The binder, an antibody Fv, covers a patch of a mitochondrial glycoprotein family protein from Brassicales, where a helix runs out into a loop and a second helical stretch lies alongside. The target sequence may be just one domain of the protein. All structures and outcomes here come from a structure prediction model, and real binding could differ.

Target: MRNKVNSLLKRGLKVVGDGMLLNIIQSELRHEISNPRFLGVETGKLGSFELDWDSPGNRDVVLRRRFDSGEEVVVSALLQQEPIDDDADDIAFPRGAVAKVCISKPSLSSVLQFDCRVLETGRGSSDFEIERAFYIRSLCGSSPNGGDFFSTLDLRLQDALKQYLTSKGISEGLTNYILCHLNKKEQEQYVNWLRKLESTVSHSLKQ

Starting design: VH: EVQLVESGGGLVQPGKSLKLSCEASGFTFSKYQMHWVRQAPGRGLESVAYISESGSSTKYADAVKGRFTVSRDNAKNLLFLQMNILKSEDTAMYYCARFRIKDTYWGQGTMVTVSS VL: DIQMTQSPSSLPASLGDRVTINCQASQDIFYYLNWYQQKPGKAPKLLIYYTDFLEDGVPSRFSGSGSGRDSSFTISSLESEDIGSYYCQQLRNVPFTFGPGTKLEIK

Predicted structure:
């Protein structure tokens, strides 16, 4: 919906004529306002993570946790383009997230990266699934594994890697935060865009 | 027609307990977060407690933390406020409310007076 | 918790006056702000929701504006039935806190 409206806006500015466009914009705005997903609900918990990057003009968010040892965990997350399931009434968040979890240590030149999906698992619950695990910037003379297929690993190793990420703070609190924050951010960005569009069209009609 | 009806108010001595009830009708109660708001005589509105749709999450105003407990019975469409260790500053009209952006509803209130 | 302030606390005005009440939040609340009117002995009545949308049945002389931390409520031409107390409420985060109120009186 949002991408279609952006495209029509450009063509609509060339075909500005009547109040029909204004009525459509106002109807869409009322619809977004009347259907809040989690009104006033606590987003999950950052825990020891800090919000490192969150721009209202961007779709992504970056979270960072620093350990006393100098180890850092960086999570870069953004919404998936495709909705999870338009027919499911029990889903609070229409879109899941993708997250890159990067773990660095001060004594090592390489970074361990996990490509993850973040999904709602039920009302008020979420989890993450690791899709790939690999190193970035290997030592001279060796090739890093390029994006291993996580599902092909030994099941005990899969469990151990998931527990490892959980030990670094990648847990239900953080996955709830990611889903809630990004979905709320997108809705607010859309409302802001609709209000700016309404203002522009309303001003033109007054002229 | 959405209706919220509070009950259980009255005169109570300091240090005693009182339990308020709110009966909800005209909507699917379990799909809505619920709130308690109070107003001391001649004073403004003060949020007291919040409870999520399932009852799994609650929040309280600082002045009542540890003394008041909000709960709900979704099968009976009832919201409760258990008020323990009541103080004179808890004297107020207590409202049950359903807050949504547009669809916001208040009960008529039940008066709680804490006086020796 | 998000702290809400309101000014003025008391507002004497004459019939026909333009009346403005201001509300400030301690942090950004986007457009999640409602305005209520309260008559003595009655529960609050919603007038304006989401900063500037008029509730059904509310006269058009009432309006709201603002965003972020700062919002305002206006009565374009005061009528005698507008006497009462007015409250803003943020709905960004629970608990949904209220401003301290403005008592509107006719001179």
């Amino acid at each position: 919906m949002r991408n279609k409206v952006n495209s029509l806006l450009k063509r609509g500015l060339k075909v500005v004529g009547d109040g029909m466009l204004l009525n459509i914009i106002q109807s869409e705005l009322r619809h977004e306002i009347s259907n809040p997903r989690f009104l006033g609900v606590e987003t999950g918990k950052l825990g020891s993570f800090e919000l490192d990057w969150d721009s209202p003009g961007n779709r992504d968010v970056v979270l960072r946790r620093r350990f006393d040892s100098g180890e850092e965990v960086v999570v870069s997350a953004l919404l998936q383009q495709e909705p999870i399931d338009d027919d499911a009434d029990d889903i609070a968040f229409p879109r899941g997230a993708v997250a890159k979890v990067c773990i660095s240590k001060p004594s090592l030149s390489s970074v361990l990266q996990f490509d993850c999906r973040v999904l709602e698992t039920g009302r008020g619950s979420s989890d993450f699934e690791i899709e790939r695990a690999f190193y970035i910037r290997s030592l001279c003379g060796s090739s890093p594994n390029g994006g291993d297929f996580f599902s092909t690993l030994d099941l005990r190793l899969q469990d151990a890697l998931k527990q490892y990420l959980t030990s670094k703070g990648i847990s239900e609190g953080l996955t709830n935060y990611i889903l809630c924050h990004l979905n709320k951010k997108e809705q607010e960005q859309y409302v802001n865009w609709l209000r700016k569009l309404e203002s522009t069209v309303s001003h033109s009609l007054k002229q | 027609e959405v209706q919220l009806v509070e009950s259980g108010g009255g005169l109570v001595q300091p240090g005693k307990s009182l339990k308020l009830s709110c009966e909800a009708s005209g909507f699917t109660f379990s799909k809505y977060q619920m709130h308690w708001v109070r107003q001391a005589p001649g004073r403004g509105l003060e949020s007291v407690a919040y409870i999520s749709e399932s009852g799994s999450s609650t929040k309280y105003a600082d002045a009542v933390k540890g003394r008041f407990t909000v709960s709900r019975d979704n099968a009976k469409n009832l919201l409760f406020l258990q008020m323990n260790i009541l103080k004179s500053e808890d004297t107020a009209m207590y409202y049950c409310a359903r807050f949504r952006i547009k669809d916001t509803y208040w009960g008529q209130g039940t008066m709680v007076t804490v006086s020796s | 918790d998000i702290q809400m302030t309101q000014s003025p606390s008391s507002l004497p005005a004459s019939l026909g006056d333009r009346v403005t009440i201001n509300c400030q939040a301690s942090q950004d609340i986007f457009y999640y702000l409602n305005w209520y009117q309260q008559k003595p002995g009655k529960a609050p009545k919603l007038l304006i929701y989401y900063t500037d949308f008029l509730e059904d049945g509310v006269p058009s002389r009432f309006s709201g504006s603002g965003s972020g931390r700062d919002s305002s409520f206006t009565i374009s031409s005061l009528e005698s039935e507008d006497i009462g107390s007015y409250y803003c409420q943020q709905l960004r985060n629970v608990p949904f806190t209220f401003g301290p109120g403005t008592k509107l009186e006719i001179k």

Residues are numbered sequentially along each chain, not by an antibody scheme. The target's first helix presents Leu29, Arg30 and Ile33, its loop Leu39, Gly40 and Glu42, and its second stretch Glu188, Val191 and Arg195. Each variant is built on and compared with the working design, the best so far.

What does light-chain N93E do in CDR-L3?

Result: Predicted binding is essentially unchanged. Asn93 only grazes target Gly40, and the glutamate only grazes Thr43. Neither engages the loop firmly, and the starting design remains the working design.

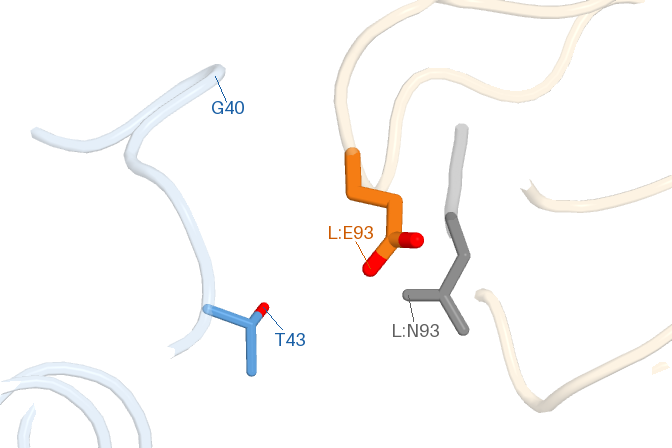
Light-chain N93E near target Gly40 and Thr43, with the old side chain gray, the new one orange and target residues blue. Dashes in these pictures mark polar contacts in a single prediction; some don't hold up in repeat predictions, and the text doesn't count them.

What if heavy-chain R100Q is combined with light-chain F30M/R92S/N93E?

Result: Predicted binding is stronger. In CDR-H3, Arg100 hardly reaches target Leu39, whereas Gln100 rests against Asn35. In CDR-L1, Phe30 lies on target Glu188, Val191 and Asn192, while Met30 lies on Lys184 and Glu188. Ser92 trades the arginine's salt bridge with Glu188 for a hydrogen bond to Lys184. Glu93 now sits against target Glu42 and hydrogen-bonds to the backbone and side chain of Thr43.

Heavy-chain Ile101 also gains a backbone hydrogen bond with target Ser34, and Lys102 meets Arg30 and Ser34, though light-chain Tyr31 leaves Arg195 and Phe53 leaves Arg30. The interface seems to resettle, so no single mutation can be credited. All four are carried forward.

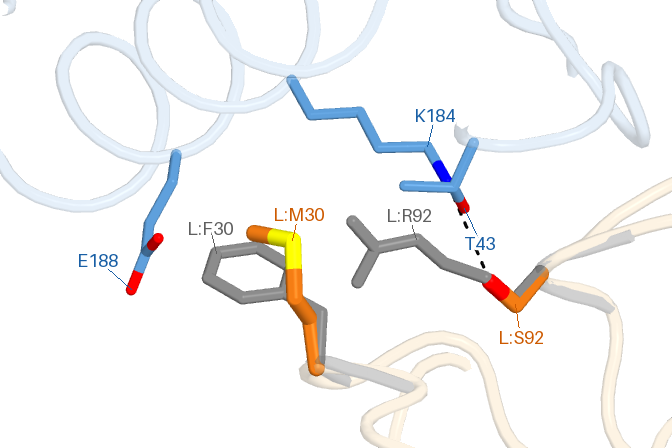
Light-chain F30M/R92S with target Thr43, Lys184 and Glu188, the old binder overlaid on the new pose.

How does light-chain Y31H/F96Y fare?

Result: This variant ranks lower. His31 in CDR-L1 keeps the tyrosine's contact with target Glu188 and adds a hydrogen bond. In CDR-L3, Phe96 lies against target Leu39 and Gly40, whereas Tyr96 hydrogen-bonds to the Gly40 backbone instead. Light-chain Val94 loses its own backbone bond to Gly40, light-chain Met30 leaves Glu188, and heavy-chain Asp103 loses a hydrogen bond to Ser34. The new polar contacts may not repay the lost packing and bonds, though either mutation could be responsible. Neither is kept.

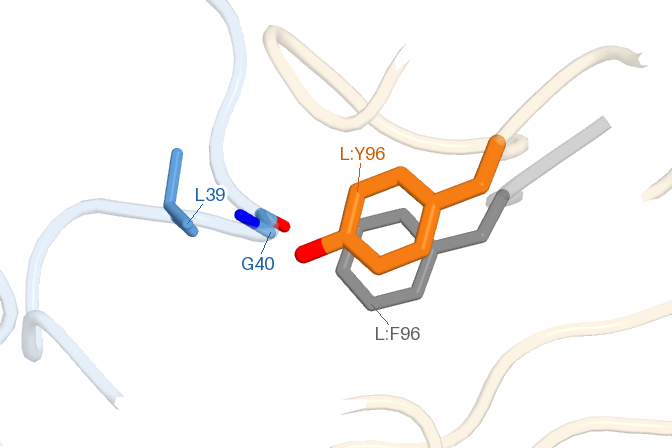
Light-chain F96Y beside target Leu39 and Gly40.

What happens when heavy-chain Q100G removes a CDR-H3 side chain?

Result: The model finds little difference. Gln100 rests on target Asn35, while glycine merely brushes Ser34, Asn35 and Leu39. The glutamine's contact therefore seems to contribute little. With no gain, the working design keeps Gln100.

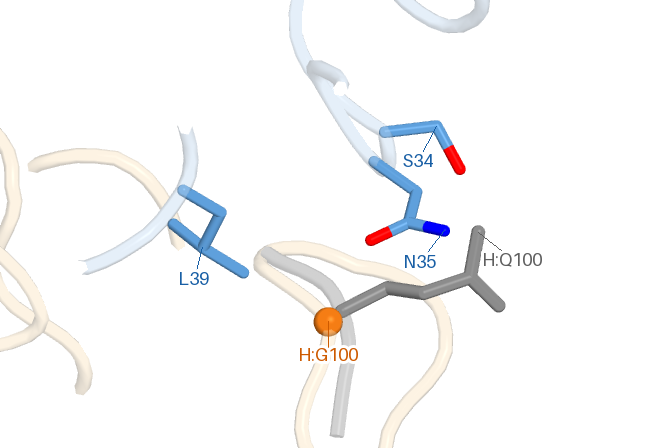
Heavy-chain Q100G near target Ser34, Asn35 and Leu39.

Does shortening a CDR-H2 acid with heavy-chain E53D matter?

Result: Predicted binding stays about level. Glu53 is only in faint contact with target Arg123, and Asp53 with Asp89. Heavy-chain Asp103 loses its bond to Ser34 and light-chain Phe53 comes off Leu29, at no evident cost. The mutation is not adopted.

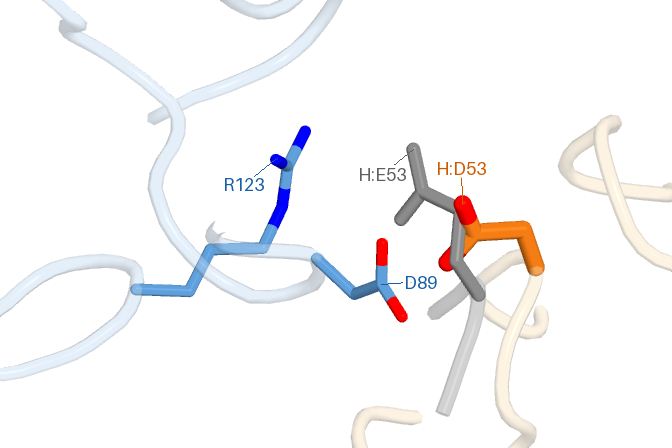
Heavy-chain E53D with target Asp89 and Arg123.

What does restoring the original residue with light-chain E93N do?

Result: The variant is predicted to bind worse. Asn93 touches target Thr43 but gives up the glutamate's hydrogen bonds to it and the contact with Glu42. Light-chain Val94 also loses its backbone bond to Gly40, and heavy-chain Asp103 its bond to Ser34. Since N93E makes no difference in the starting design, the glutamate appears useful only once the accompanying mutations let it engage Thr43. Glu93 stays.

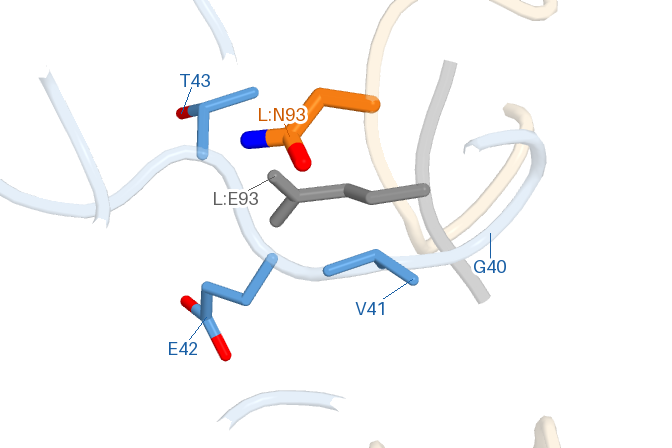
Light-chain E93N along target Gly40, Val41, Glu42 and Thr43.

How does the design respond to heavy-chain K102S in CDR-H3?

Result: Predicted binding is improved. Like the lysine, Ser102 lies against target Arg30 and Ser34, and it adds a hydrogen bond to Ser34. Heavy-chain Asp103 and light-chain Glu55 both gain salt bridges with Arg30, while light-chain Glu93 loses its bond to the Thr43 side chain. Removing a long, positive side chain from beside the arginine probably lets the binder's acids reach it. Ser102 joins the working design.

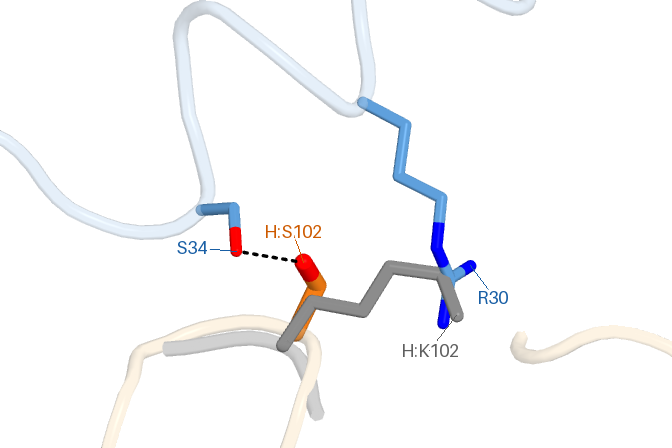
Heavy-chain K102S against target Arg30 and Ser34.

What comes of heavy-chain S54K/Q100N/S102D together with light-chain E93K?

Result: By the model, this variant is far less likely to bind. It cannot be placed reliably, so only the old contacts are known. Ser54 in CDR-H2 hydrogen-bonds to target Asp90, Gln100 and Ser102 both hydrogen-bond to Ser34, and Glu93 bonds to the Thr43 backbone close to Glu42. The new charges look complementary on paper, with lysines near acids and an aspartate near Arg30, but they may not fit where those bonds form. The cause cannot be isolated, and all four are dropped.

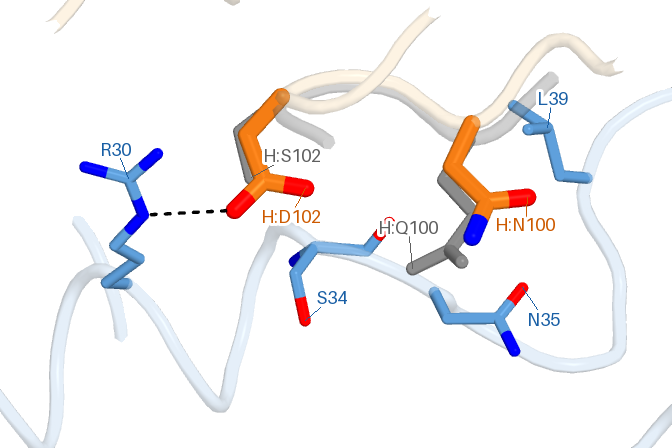
Heavy-chain Q100N/S102D with target Arg30, Ser34, Asn35 and Leu39.

And heavy-chain S102T with light-chain Y50Q/L91Q/F96H?

Result: Predicted binding is much weaker, and no dependable complex emerges. In the working design, Tyr50 in CDR-L2 covers target Ile33, Phe96 lies on Leu39 and Gly40, and Leu91 lightly touches the same pair. Making all three more polar plausibly strips away cover from the target's hydrophobic side chains. Thr102 also adds a methyl group where serine meets Arg30 and Ser34, and its share is unknown. The working design stands.

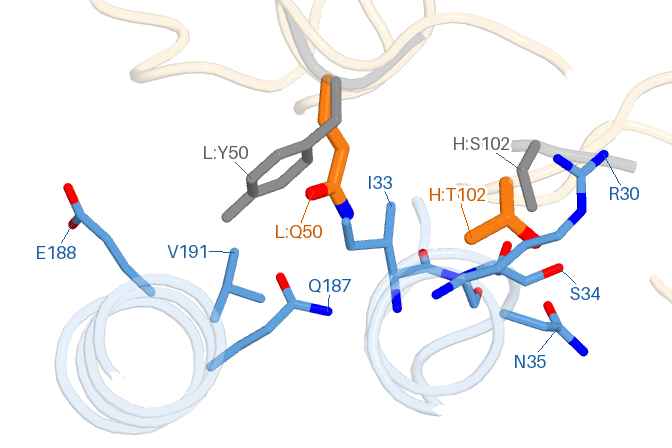
Light-chain Y50Q and heavy-chain S102T overlaid on the earlier pose, with target residues including Arg30, Ile33, Ser34 and Val191.

What is the effect of heavy-chain S54G/F99L?

Result: The pair ranks higher. Ser54 hydrogen-bonds to target Asp90, and Gly54 does so through its backbone. Nearby, heavy-chain Ser52 and the Glu53 backbone gain bonds to Asp90, and Glu53 forms a salt bridge with Arg123. In CDR-H3, Leu99 is as marginal to target Leu39 as Phe99 is. Glycine's flexibility may let CDR-H2 wrap around the aspartate, although the leucine could contribute indirectly. Both enter the working design.

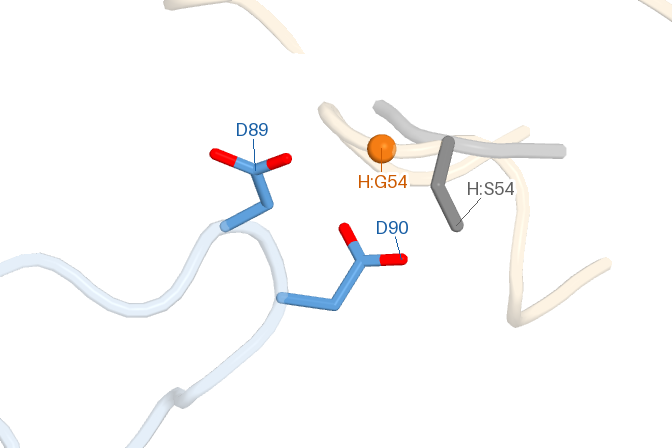
Heavy-chain S54G beside target Asp89 and Asp90.

Where does light-chain Y32R/Y49R/D52L/L91W lead?

Result: Predicted binding is sharply reduced, leaving no trustworthy placement to inspect. Tyr32 in CDR-L1 lies against target Phe38 and Lys184 and hydrogen-bonds to Gln187. Framework Tyr49 covers Ile33, Asp52 in CDR-L2 pairs with Arg195, and Leu91 sits at the edge of Leu39 and Gly40. The mutations put positive charges by a lysine and an isoleucine, remove a salt bridge partner and add bulk. Any of these could be costly, and none is retained.

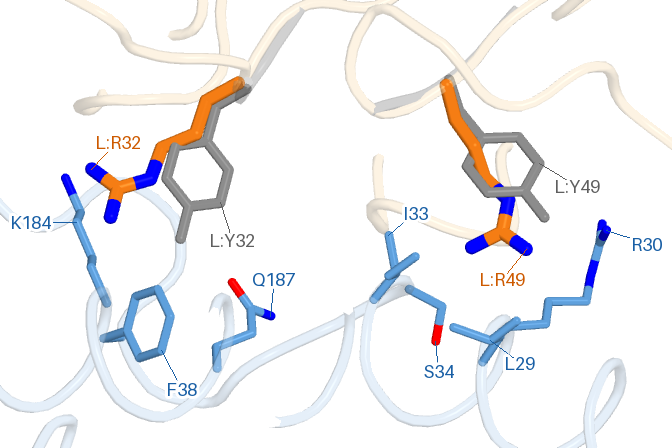
Light-chain Y32R/Y49R overlaid on the earlier pose, with target residues including Ile33, Phe38, Lys184 and Gln187.

What does heavy-chain I101K do in CDR-H3?

Result: The variant is predicted to bind far worse. Ile101 nestles among target Ile33, Ser34, Pro36 and Leu39, with a backbone hydrogen bond to Ser34. With lysine, the model finds no convincing arrangement. This mutation acts alone, and the likely reason is the cost of burying a charge in a largely hydrophobic niche. Ile101 stays.

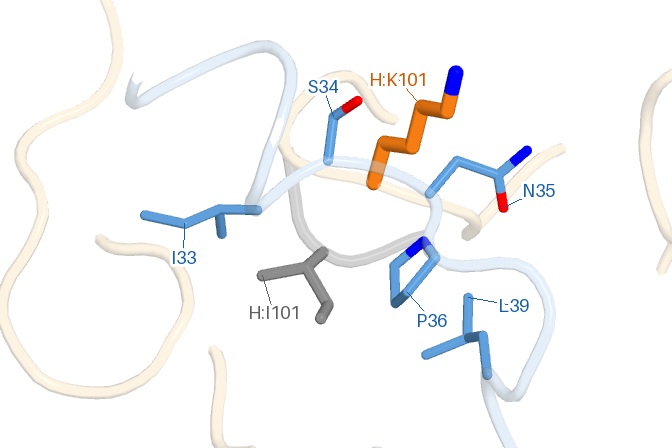
Heavy-chain I101K overlaid on the earlier pose, among target Ile33, Ser34, Asn35, Pro36 and Leu39.

How does heavy-chain D103E fare alongside light-chain D52T?

Result: This variant ranks far lower. Asp103 in CDR-H3 forms a salt bridge with target Arg30, but the longer glutamate only skims Arg30 and Ser34. Thr52 reduces the salt bridge with Arg195 to a hydrogen bond. Heavy-chain Ser52 and Glu53 also lose their bonds to Asp90. New backbone bonds, from heavy-chain Ser102 to Arg30 and light-chain Ser92 to Lys184, apparently do not compensate. The lost charge pairs are a plausible cause, though the mutations cannot be separated. Both aspartates remain.

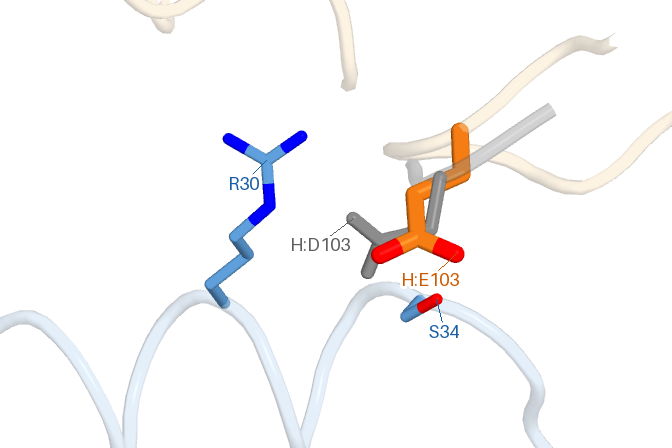
Heavy-chain D103E near target Arg30 and Ser34.

What follows from heavy-chain G55V in CDR-H2?

Result: Predicted binding barely moves. Glycine and valine both hydrogen-bond to target Asp90 through the backbone, which may explain why the side chain matters little. Heavy-chain Glu53 loses its salt bridge with Arg123, suggesting that this pairing is dispensable. Gly55 is kept.

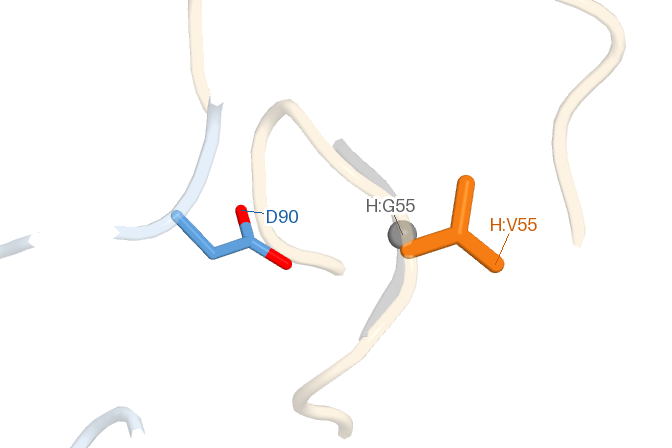
Heavy-chain G55V beside target Asp90.

What about heavy-chain Q100N with light-chain Y49R?

Result: Predicted binding is far weaker, and the model cannot settle on a complex. Gln100 ordinarily rests on target Asn35, and Tyr49 on Ile33. Because an earlier working design tolerates glycine at heavy-chain 100, suspicion leans toward the arginine, which replaces a ring on a hydrophobic residue and brings positive charge toward Arg30. However, each mutation appears only in combinations that fare very poorly, so neither is cleared. Both are discarded.

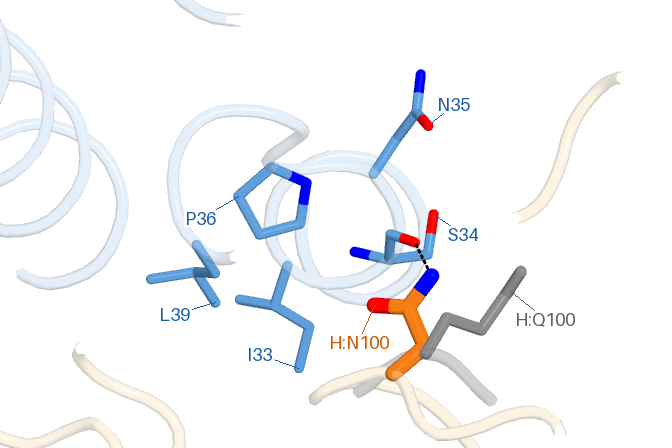
Heavy-chain Q100N overlaid on the earlier pose, with target Ile33, Ser34, Asn35, Pro36 and Leu39.

The best design overall carries heavy-chain S54G/F99L/R100Q/K102S and light-chain F30M/R92S/N93E. It ranks far above the starting design, and its interface is modelled with confidence.

Final design: VH: EVQLVESGGGLVQPGKSLKLSCEASGFTFSKYQMHWVRQAPGRGLESVAYISEGGSSTKYADAVKGRFTVSRDNAKNLLFLQMNILKSEDTAMYYCARLQISDTYWGQGTMVTVSS VL: DIQMTQSPSSLPASLGDRVTINCQASQDIMYYLNWYQQKPGKAPKLLIYYTDFLEDGVPSRFSGSGSGRDSSFTISSLESEDIGSYYCQQLSEVPFTFGPGTKLEIK

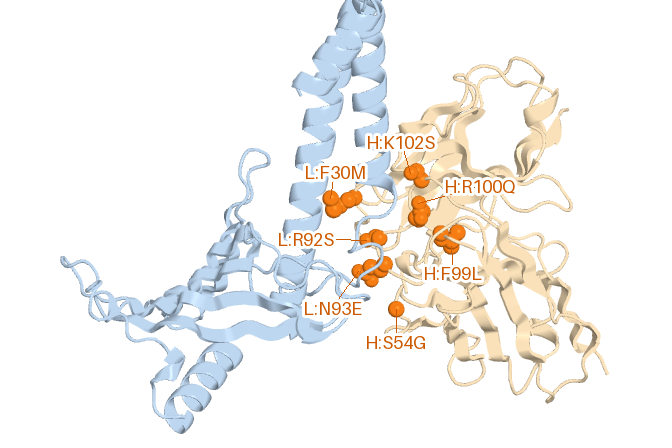
The whole final complex, target in pale blue and binder in pale orange, with side chains that differ from the start as orange spheres.

The predictions favor a hydrophobic core over target Ile33, Pro36 and Leu39. Heavy-chain Ile101 has the clearest individual support. Aromatic rings at light-chain 49, 50 and 96, and Tyr32 against target Phe38 and Lys184, also look worth keeping, on evidence from combined mutations.

Around that core, the model prefers acids facing the target's arginines: heavy-chain Asp103 and light-chain Glu55 and Asp56 at Arg30, and light-chain Asp52 at Arg195. A small, neutral serine suits heavy-chain 102. Target Asp90 is held by CDR-H2 backbone groups and serines, with glycine at heavy-chain 54, while light-chain Glu93 and Val94 bond to Thr43 and Gly40. Heavy-chain 53, 55 and 100 each tolerate the single substitution tested.

The changes to avoid, by these predictions, are lysine at heavy-chain 101 or 102, polar or charged replacements for the contacting rings, and altering the aspartates at heavy-chain 103 and light-chain 52 together.